# Mutations at a nanobody interface with a YlxR domain-containing protein

The target is a YlxR domain-containing protein from the Terrabacteria group.

Target sequence: MQTKKKISLRKCVVSNQMYPKKELIRVVKTTNDEVLIDSTGKLNGRGAYLRPTLAIWEQAKKNRALERALHMKLSDEFYEELKKEIVEGWD

Starting nanobody, numbered sequentially along the chain: EVQLVESGGGLVQAGGSLRLSCAASGFTVGFSPMGWYRQAPGKQRVVVASIYSATDTRYPDSVKGRFTISRDNAKNTVYLQMNSLKPEDTAVYYCAKYTRGPGGEYIHWGQGTQVTVSS

This is the structural model for those sequences.
């Protein structure tokens, strides 16, 4: 019989392609309209996933894909924090 | 560079209170989940408080009702208020920032602050 791996897939909201969840950053809009980088997967709220690359980050900032997915505007400070997370954790 | 500096530890009598502080730099406290862990001699490091958002804090049963995690975003600082302290709370306490990389979840740790509760 087969040995199988279960791989949870999520869509990158910028590229619209499916990737293993472990390869993506989750950003959450909480029920109190906070935005957080959900490094734990445990935050409650509206979530969106994106590939953790600078190219995807730049595209997200230009086309506002993350803002549409979360139904909120995102500050420049948040985009810079997201960039720091990509560079620090995934580069 | 992420840095976490704990302070406020010390010697306290059982039943007493302490407030620990964690000064953060290199990231914005308000955009990331944070926590407090402790490690007693010879034991594994275990979580004692997590803050996921302004309204989402979580505690294990061993400290629930006695410990409170909070943050001050203007000071980029996270706190742990510890009340009704017991000798079993004696440990090194660590501030934690949760993050992720290609290998999965990992934690940035501070250097720790000693809490000693005398009977």
């Amino acid at each position: 019989m087969q040995t199988k791996k279960k791989i949870s897939l999520r869509k990158c909201v910028v590229s619209n392609q499916m990737y293993p969840k472990k390869e993506l950053i989750r950003v959450v809009k909480t029920t109190n309209d906070e935005v957080l980088i959900d490094s734990t997967g445990k935050l409650n709220g509206r979530g969106a996933y994106l590939r953790p690359t600078l190219a995807i980050w730049e595209q997200a900032k230009k086309n506002r894909a993350l803002e549409r997915a979360l139904h909120m505007k995102l500050s420049d400070e948040f985009y810079e924090e997201l960039k720091k997370e990509i560079v620090e954790g995934w580069d | 560079e992420v840095q976490l500096v704990e302070s406020g530890g010390g010697l306290v009598q059982a039943g007493g209170s302490l407030r620990l502080s964690c000064a953060a730099s290199g990231f914005t406290v308000g955009f990331s989940p944070m926590g407090w862990y402790r490690q007693a001699p010879g034991k594994q490091r275990v979580v004692v408080a997590s803050i996921y958002s302004a309204t989402d804090t979580r505690y294990p049963d061993s400290v629930k009702g006695r410990f409170t995690i909070s943050r001050d975003n203007a000071k980029n600082t996270v706190y742990l208020q510890m009340n009704s302290l017991k000798p079993e709370d004696t440990a090194v306490y660590y501030c934690a920032k949760y993050t992720r990389g290609p290998g999965g979840e990992y934690i940035h740790w501070g250097q720790g602050t000693q809490v000693t509760v005398s009977s």

All structures are computer models, and the effects on binding are predicted from those models rather than measured.

## CDR3 and CDR2 against the target backbone

The R100->L variant is predicted to bind the target far worse than the starting design. In CDR3, R100 hydrogen-bonds to the backbone of target K21 and L24 and rests against K22 and S39. Leucine lies against target S39 and W90 and keeps a main-chain bond to W90, but its side chain cannot donate hydrogen bonds. The bonds to K21 and L24 disappear, as does one between binder T99 and target E85, although these losses need not be the cause of the drop.

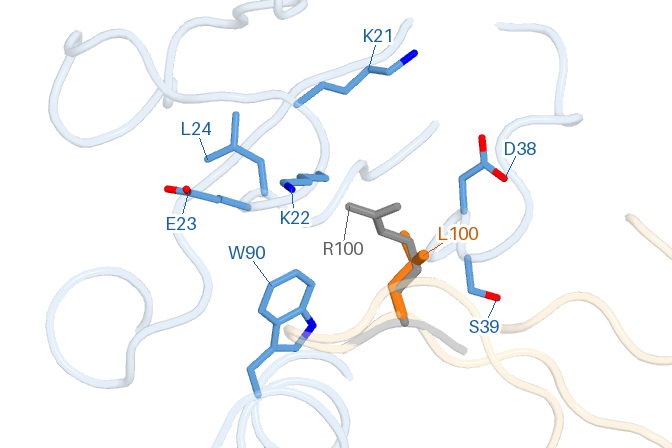
R100->L, with the old side chain in gray, the new one in orange and target residues, including K21, K22, L24, S39 and W90, in blue. Each close-up shows one of several predicted models, with close polar atoms joined by dashes; the text goes by what most predictions agree on, which may be fewer bonds.

R58->W is evaluated next, and the result is predicted to be a far looser binder than the starting design. R58 in CDR2 donates a hydrogen bond to the backbone of target K42. A rigid, bulky indole may fit this loop poorly, but the variant cannot be placed reliably on the target, so the reason is uncertain. R58 stays.

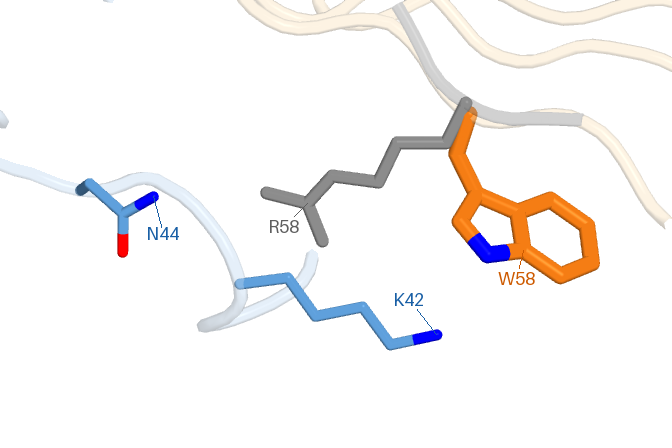
R58->W, with the variant laid onto the earlier design's pose beside target K42 and N44.

## CDR1 and CDR3 around target I37 and W90

S32->N leaves the binder's predicted hold on the target far tighter. In CDR1, serine only grazes target L36, I37, E81 and E85, whereas the longer asparagine forms a hydrogen bond to E81 on the target helix. The added reach probably engages a surface that serine leaves largely unused. This variant becomes the best design so far.

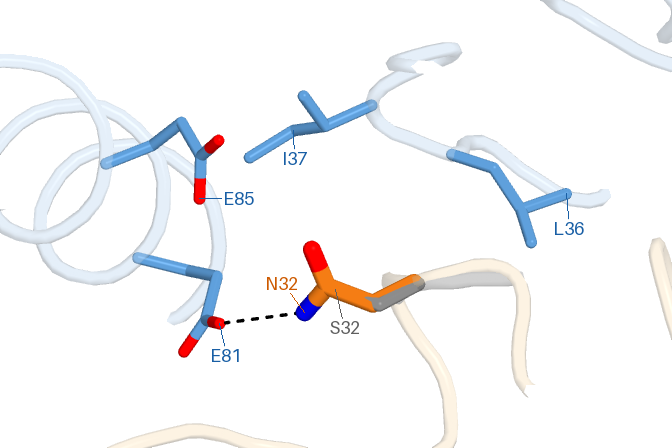
S32->N beside target L36, I37, E81 and E85.

The R100->P mutant is expected to bind about as avidly as the best design so far. In this background the modelled R100 already lacks its bonds to target K21 and L24. Proline keeps the main-chain bond to target W90 and sits against I37 and S39. Binder T99 trades its bond to target E85 for a main-chain bond to S39, and binder E105 meets target T40. These changes may offset one another, and R100 is retained.

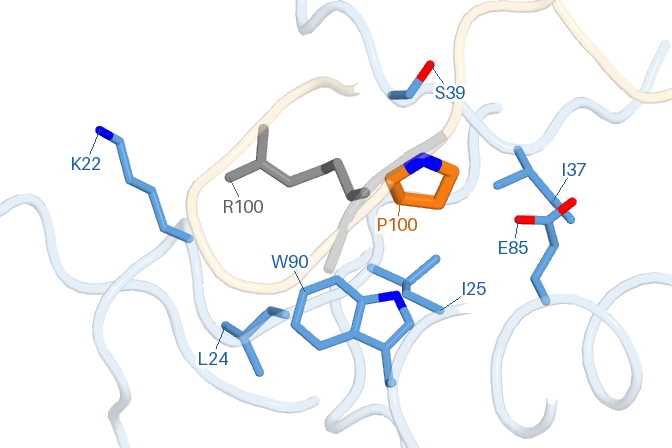
R100->P with target residues including I37, S39, E85 and W90.

For the F31->I variant, the prediction is far worse binding than for the best design so far. F31 in CDR1 lies against target V35 on a strand and E77, F78 and E81 on the helix. Isoleucine preserves the backbone pairing with target I37 and the contacts with F78 and E81, but exchanges V35 and E77 for L36 and I37. The flat aromatic ring likely fills the space between strand and helix better. A new contact between binder T28 and target E81 does not compensate, and F31 stays.

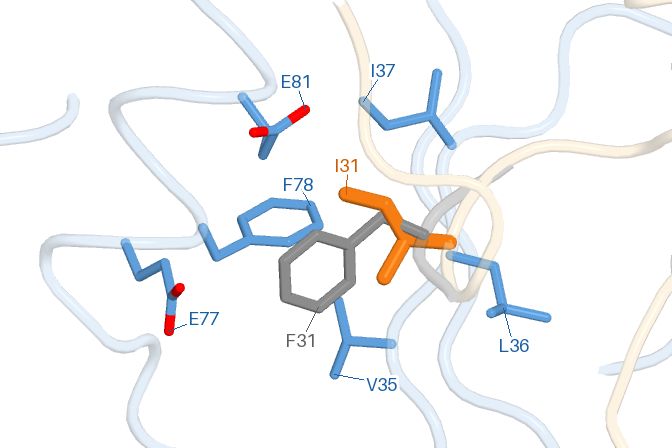
F31->I among target V35, L36, I37, E77, F78 and E81.

With N32->L under evaluation, the resulting nanobody is computed to bind about as tightly as the best design so far. Leucine replaces the hydrogen bond to target E81 with packing against I37, E81 and E85. Binder T28 also loses a bond to E81, while binder E105 reaches target T40 and binder Y106 bonds to the backbone of target E88. Since leucine and asparagine fare alike, filling this space may matter more than polarity. Asparagine is carried forward.

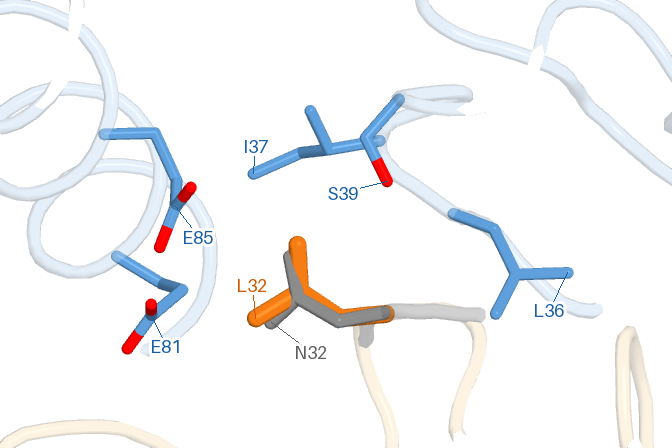
Binder mutation N32->L beside target L36, I37, S39, E81 and E85.

P102->R makes the modelled hold on the target tighter than that of the best design so far. Proline in CDR3 simply leans on target W90. Arginine keeps that contact, bonds to the backbone of W90 and pairs its own backbone with that of target G89. Unlike proline, it has a backbone NH and a side chain rich in donors, which plausibly suit the carbonyls at the end of a helix. The best design so far is now S32->N/P102->R.

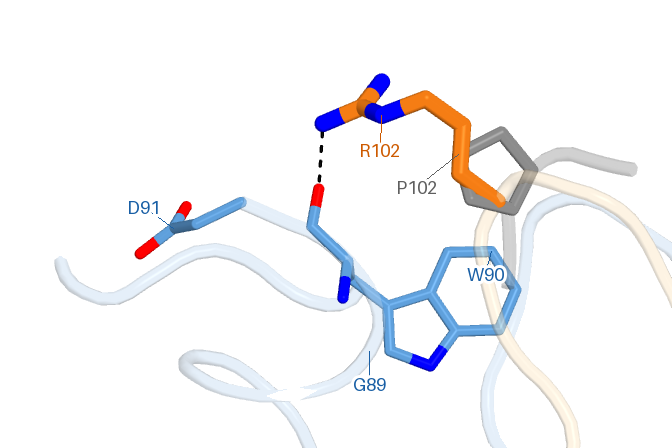
P102->R next to target G89, W90 and D91.

## Positions around target S39

The P33->Q mutant is expected to bind more avidly than the best design so far. Proline in CDR1 touches target T40 and L43. Glutamine maintains this packing and adds hydrogen bonds to the backbone of target I37 and S39. Its amide can both donate and accept, which probably suits the exposed main chain where the strand runs into a loop. The mutation is kept, giving S32->N/P33->Q/P102->R.

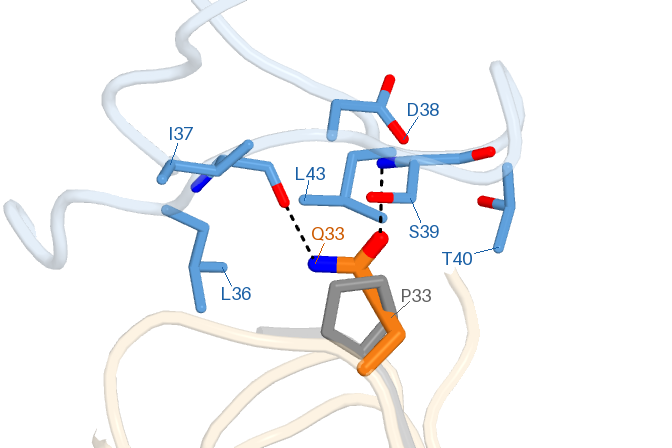
P33->Q with target residues including I37, S39, T40 and L43.

The R100->K variant is predicted to bind about the same as the best design so far. Here arginine bonds to the backbone of target K22 and L24, and lysine bonds to that of K21 and L24 while keeping the contacts with S39 and W90. One long, positively charged donor appears to stand in for another, and the mutation is not adopted.

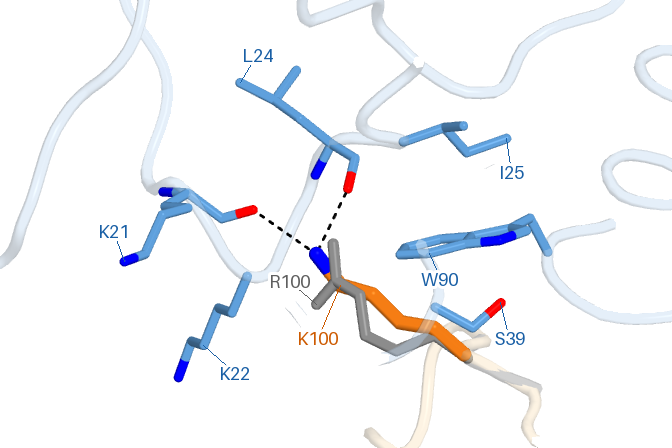
R100->K beside target K21, K22, L24, I25, S39 and W90.

R100->Q is also evaluated, and it yields a binder predicted to be about as tight as the best design so far. Glutamine keeps the contacts with target S39 and W90 but loses the bonds to K22 and L24. Binder Q33 shifts from target I37 and L43 toward D38 and the backbone of T40, and binder T55 loses its bond to target N32. Neither the charge nor the side-chain bonds of R100 therefore seem essential, and the contacts do not explain why leucine fares so badly in the starting background. R100 stays.

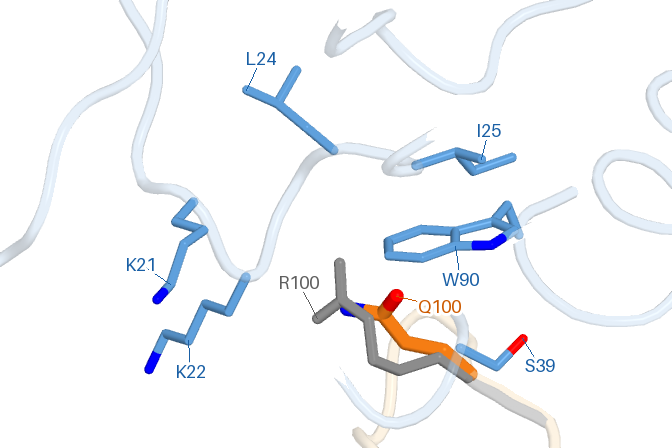
R100->Q with target K21, K22, L24, I25, S39 and W90.

## CDR2 and CDR1 near target N32 and V35

T55->S leaves the predicted hold about where it is in the best design so far. Both side chains offer a hydroxyl from CDR2, and both hydrogen-bond to target N32. The methyl group of threonine appears to add little, and T55 is retained.

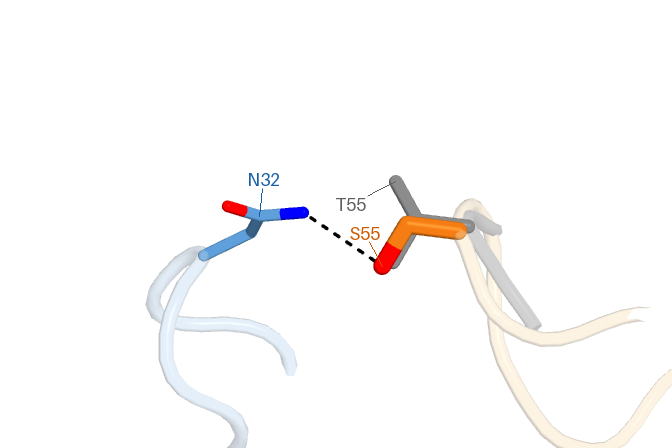
T55->S beside target N32.

The F31->I mutant, now made alongside binder Q33 and R102, is expected to bind less avidly than the best design so far. Isoleucine again gives up target V35 and E77 for L36 and I37, and binder T28 again gains contact with target E81. This time binder N32 also loses its bond to E81. A penalty in both backgrounds supports a preference for the aromatic ring, which is kept.

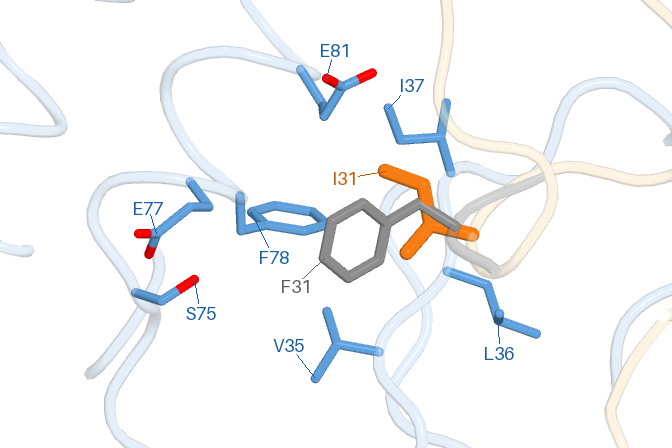
F31->I with target residues including V35, L36, I37, E77, F78 and E81.

## The interface rim and the target loops

For the G26->Y variant, computed binding is about the same as for the best design so far. Glycine in CDR1 makes only glancing contact with target K84, and tyrosine does no more. The added ring seems to find nothing to engage, and it is not carried forward.

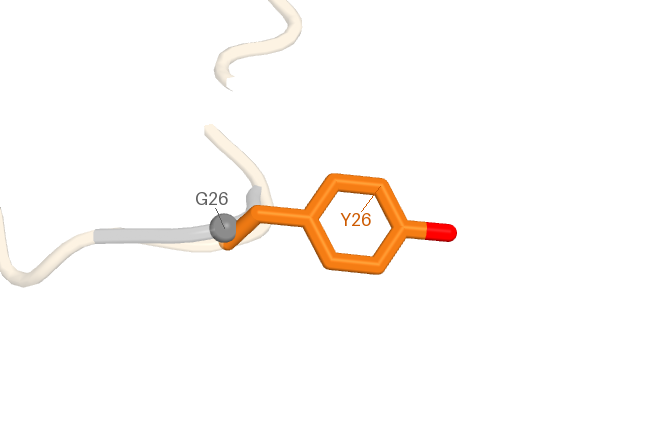
G26->Y, with no target residue near enough to be drawn.

When Y98->R is evaluated, the resulting binder is predicted to be about as tight as the best design so far. Either CDR3 residue bonds through its main chain to target S39 and rests on T40. Arginine brings a positive charge close to target K42, while binder K97 gains a salt bridge to target E88 and binder Q33 a bond to the backbone of T40. Repulsion and gains may cancel, and Y98 stays.

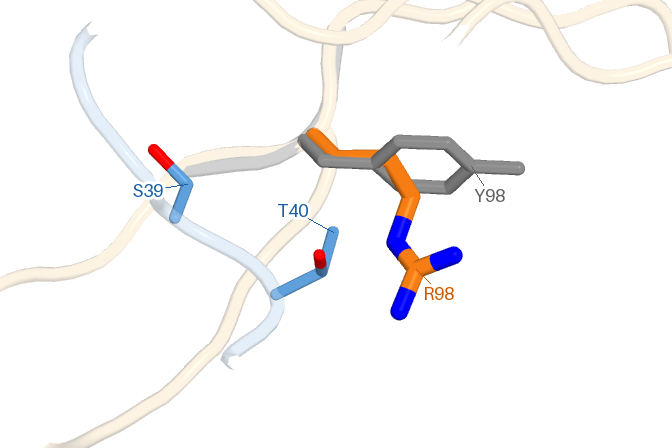
Y98->R beside target S39 and T40.

H108->N leaves the modelled hold essentially unchanged from the best design so far. Neither residue makes a lasting contact with the target from this CDR3 position, which is consistent with the neutral result. H108 is retained.

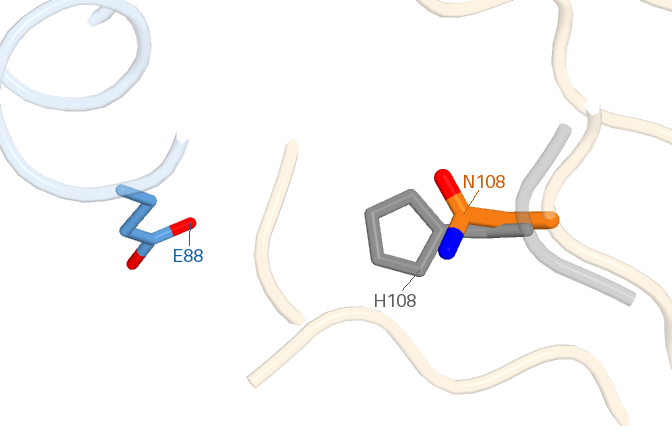
H108->N with target E88.

The T55->V mutant is expected to bind much as the best design so far does. Valine has the shape of threonine without its hydroxyl, so the hydrogen bond to target N32 becomes a simple packing contact. Together with the serine variant, this suggests that the position accepts small side chains whether or not they form the bond. T55 stays.

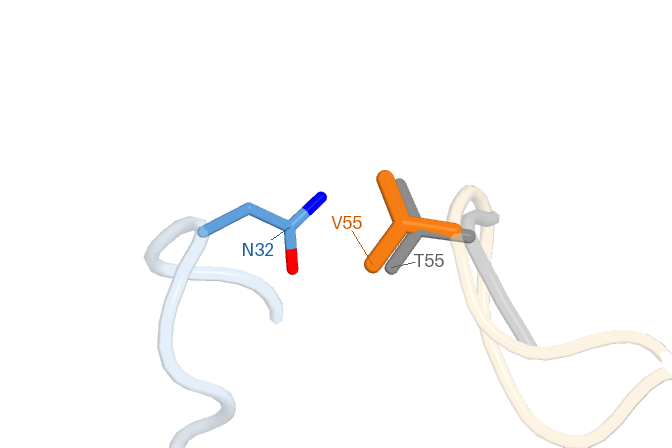
T55->V beside target N32.

## The interface as a whole

The best design overall carries S32->N/P33->Q/P102->R. It is predicted to bind far better than the starting nanobody, and its interface is modelled with confidence.

Final sequence: EVQLVESGGGLVQAGGSLRLSCAASGFTVGFNQMGWYRQAPGKQRVVVASIYSATDTRYPDSVKGRFTISRDNAKNTVYLQMNSLKPEDTAVYYCAKYTRGRGGEYIHWGQGTQVTVSS

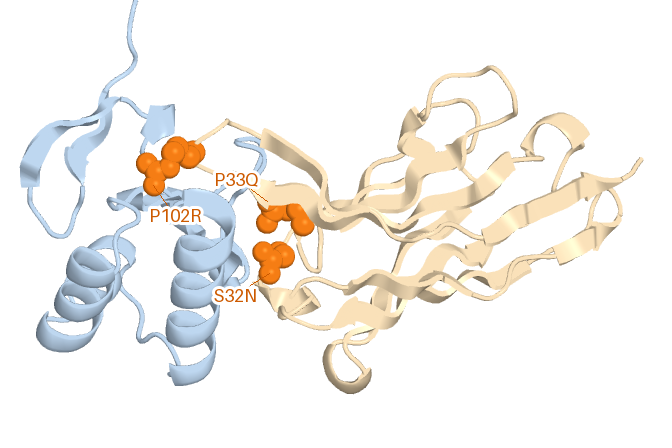
The whole final complex, with the target in pale blue, the binder in pale orange and the side chains that differ from the start as orange spheres.

The predictions favor a binder whose CDR1 spans the target strand at V35 to I37 and the helix around E81. This calls for aromatic F31, a side chain at position 32 that reaches further than serine, whether asparagine or leucine, and a glutamine amide at position 33. They also favor hydrogen bonds to exposed target backbone, as made by binder Q33 at I37 and S39, R58 at K42, and R102 at G89 and W90. Salt bridges from binder R71 and K97 to target E34 and E85 accompany these contacts, though no variant tests them directly.

Binder position 100 is predicted to accept arginine, lysine, glutamine or proline in the backgrounds tried, and the mutations at positions 26, 55, 98 and 108 make little difference. The changes the predictions advise against are isoleucine at 31, tryptophan at 58 and, at least in the starting design, leucine at 100.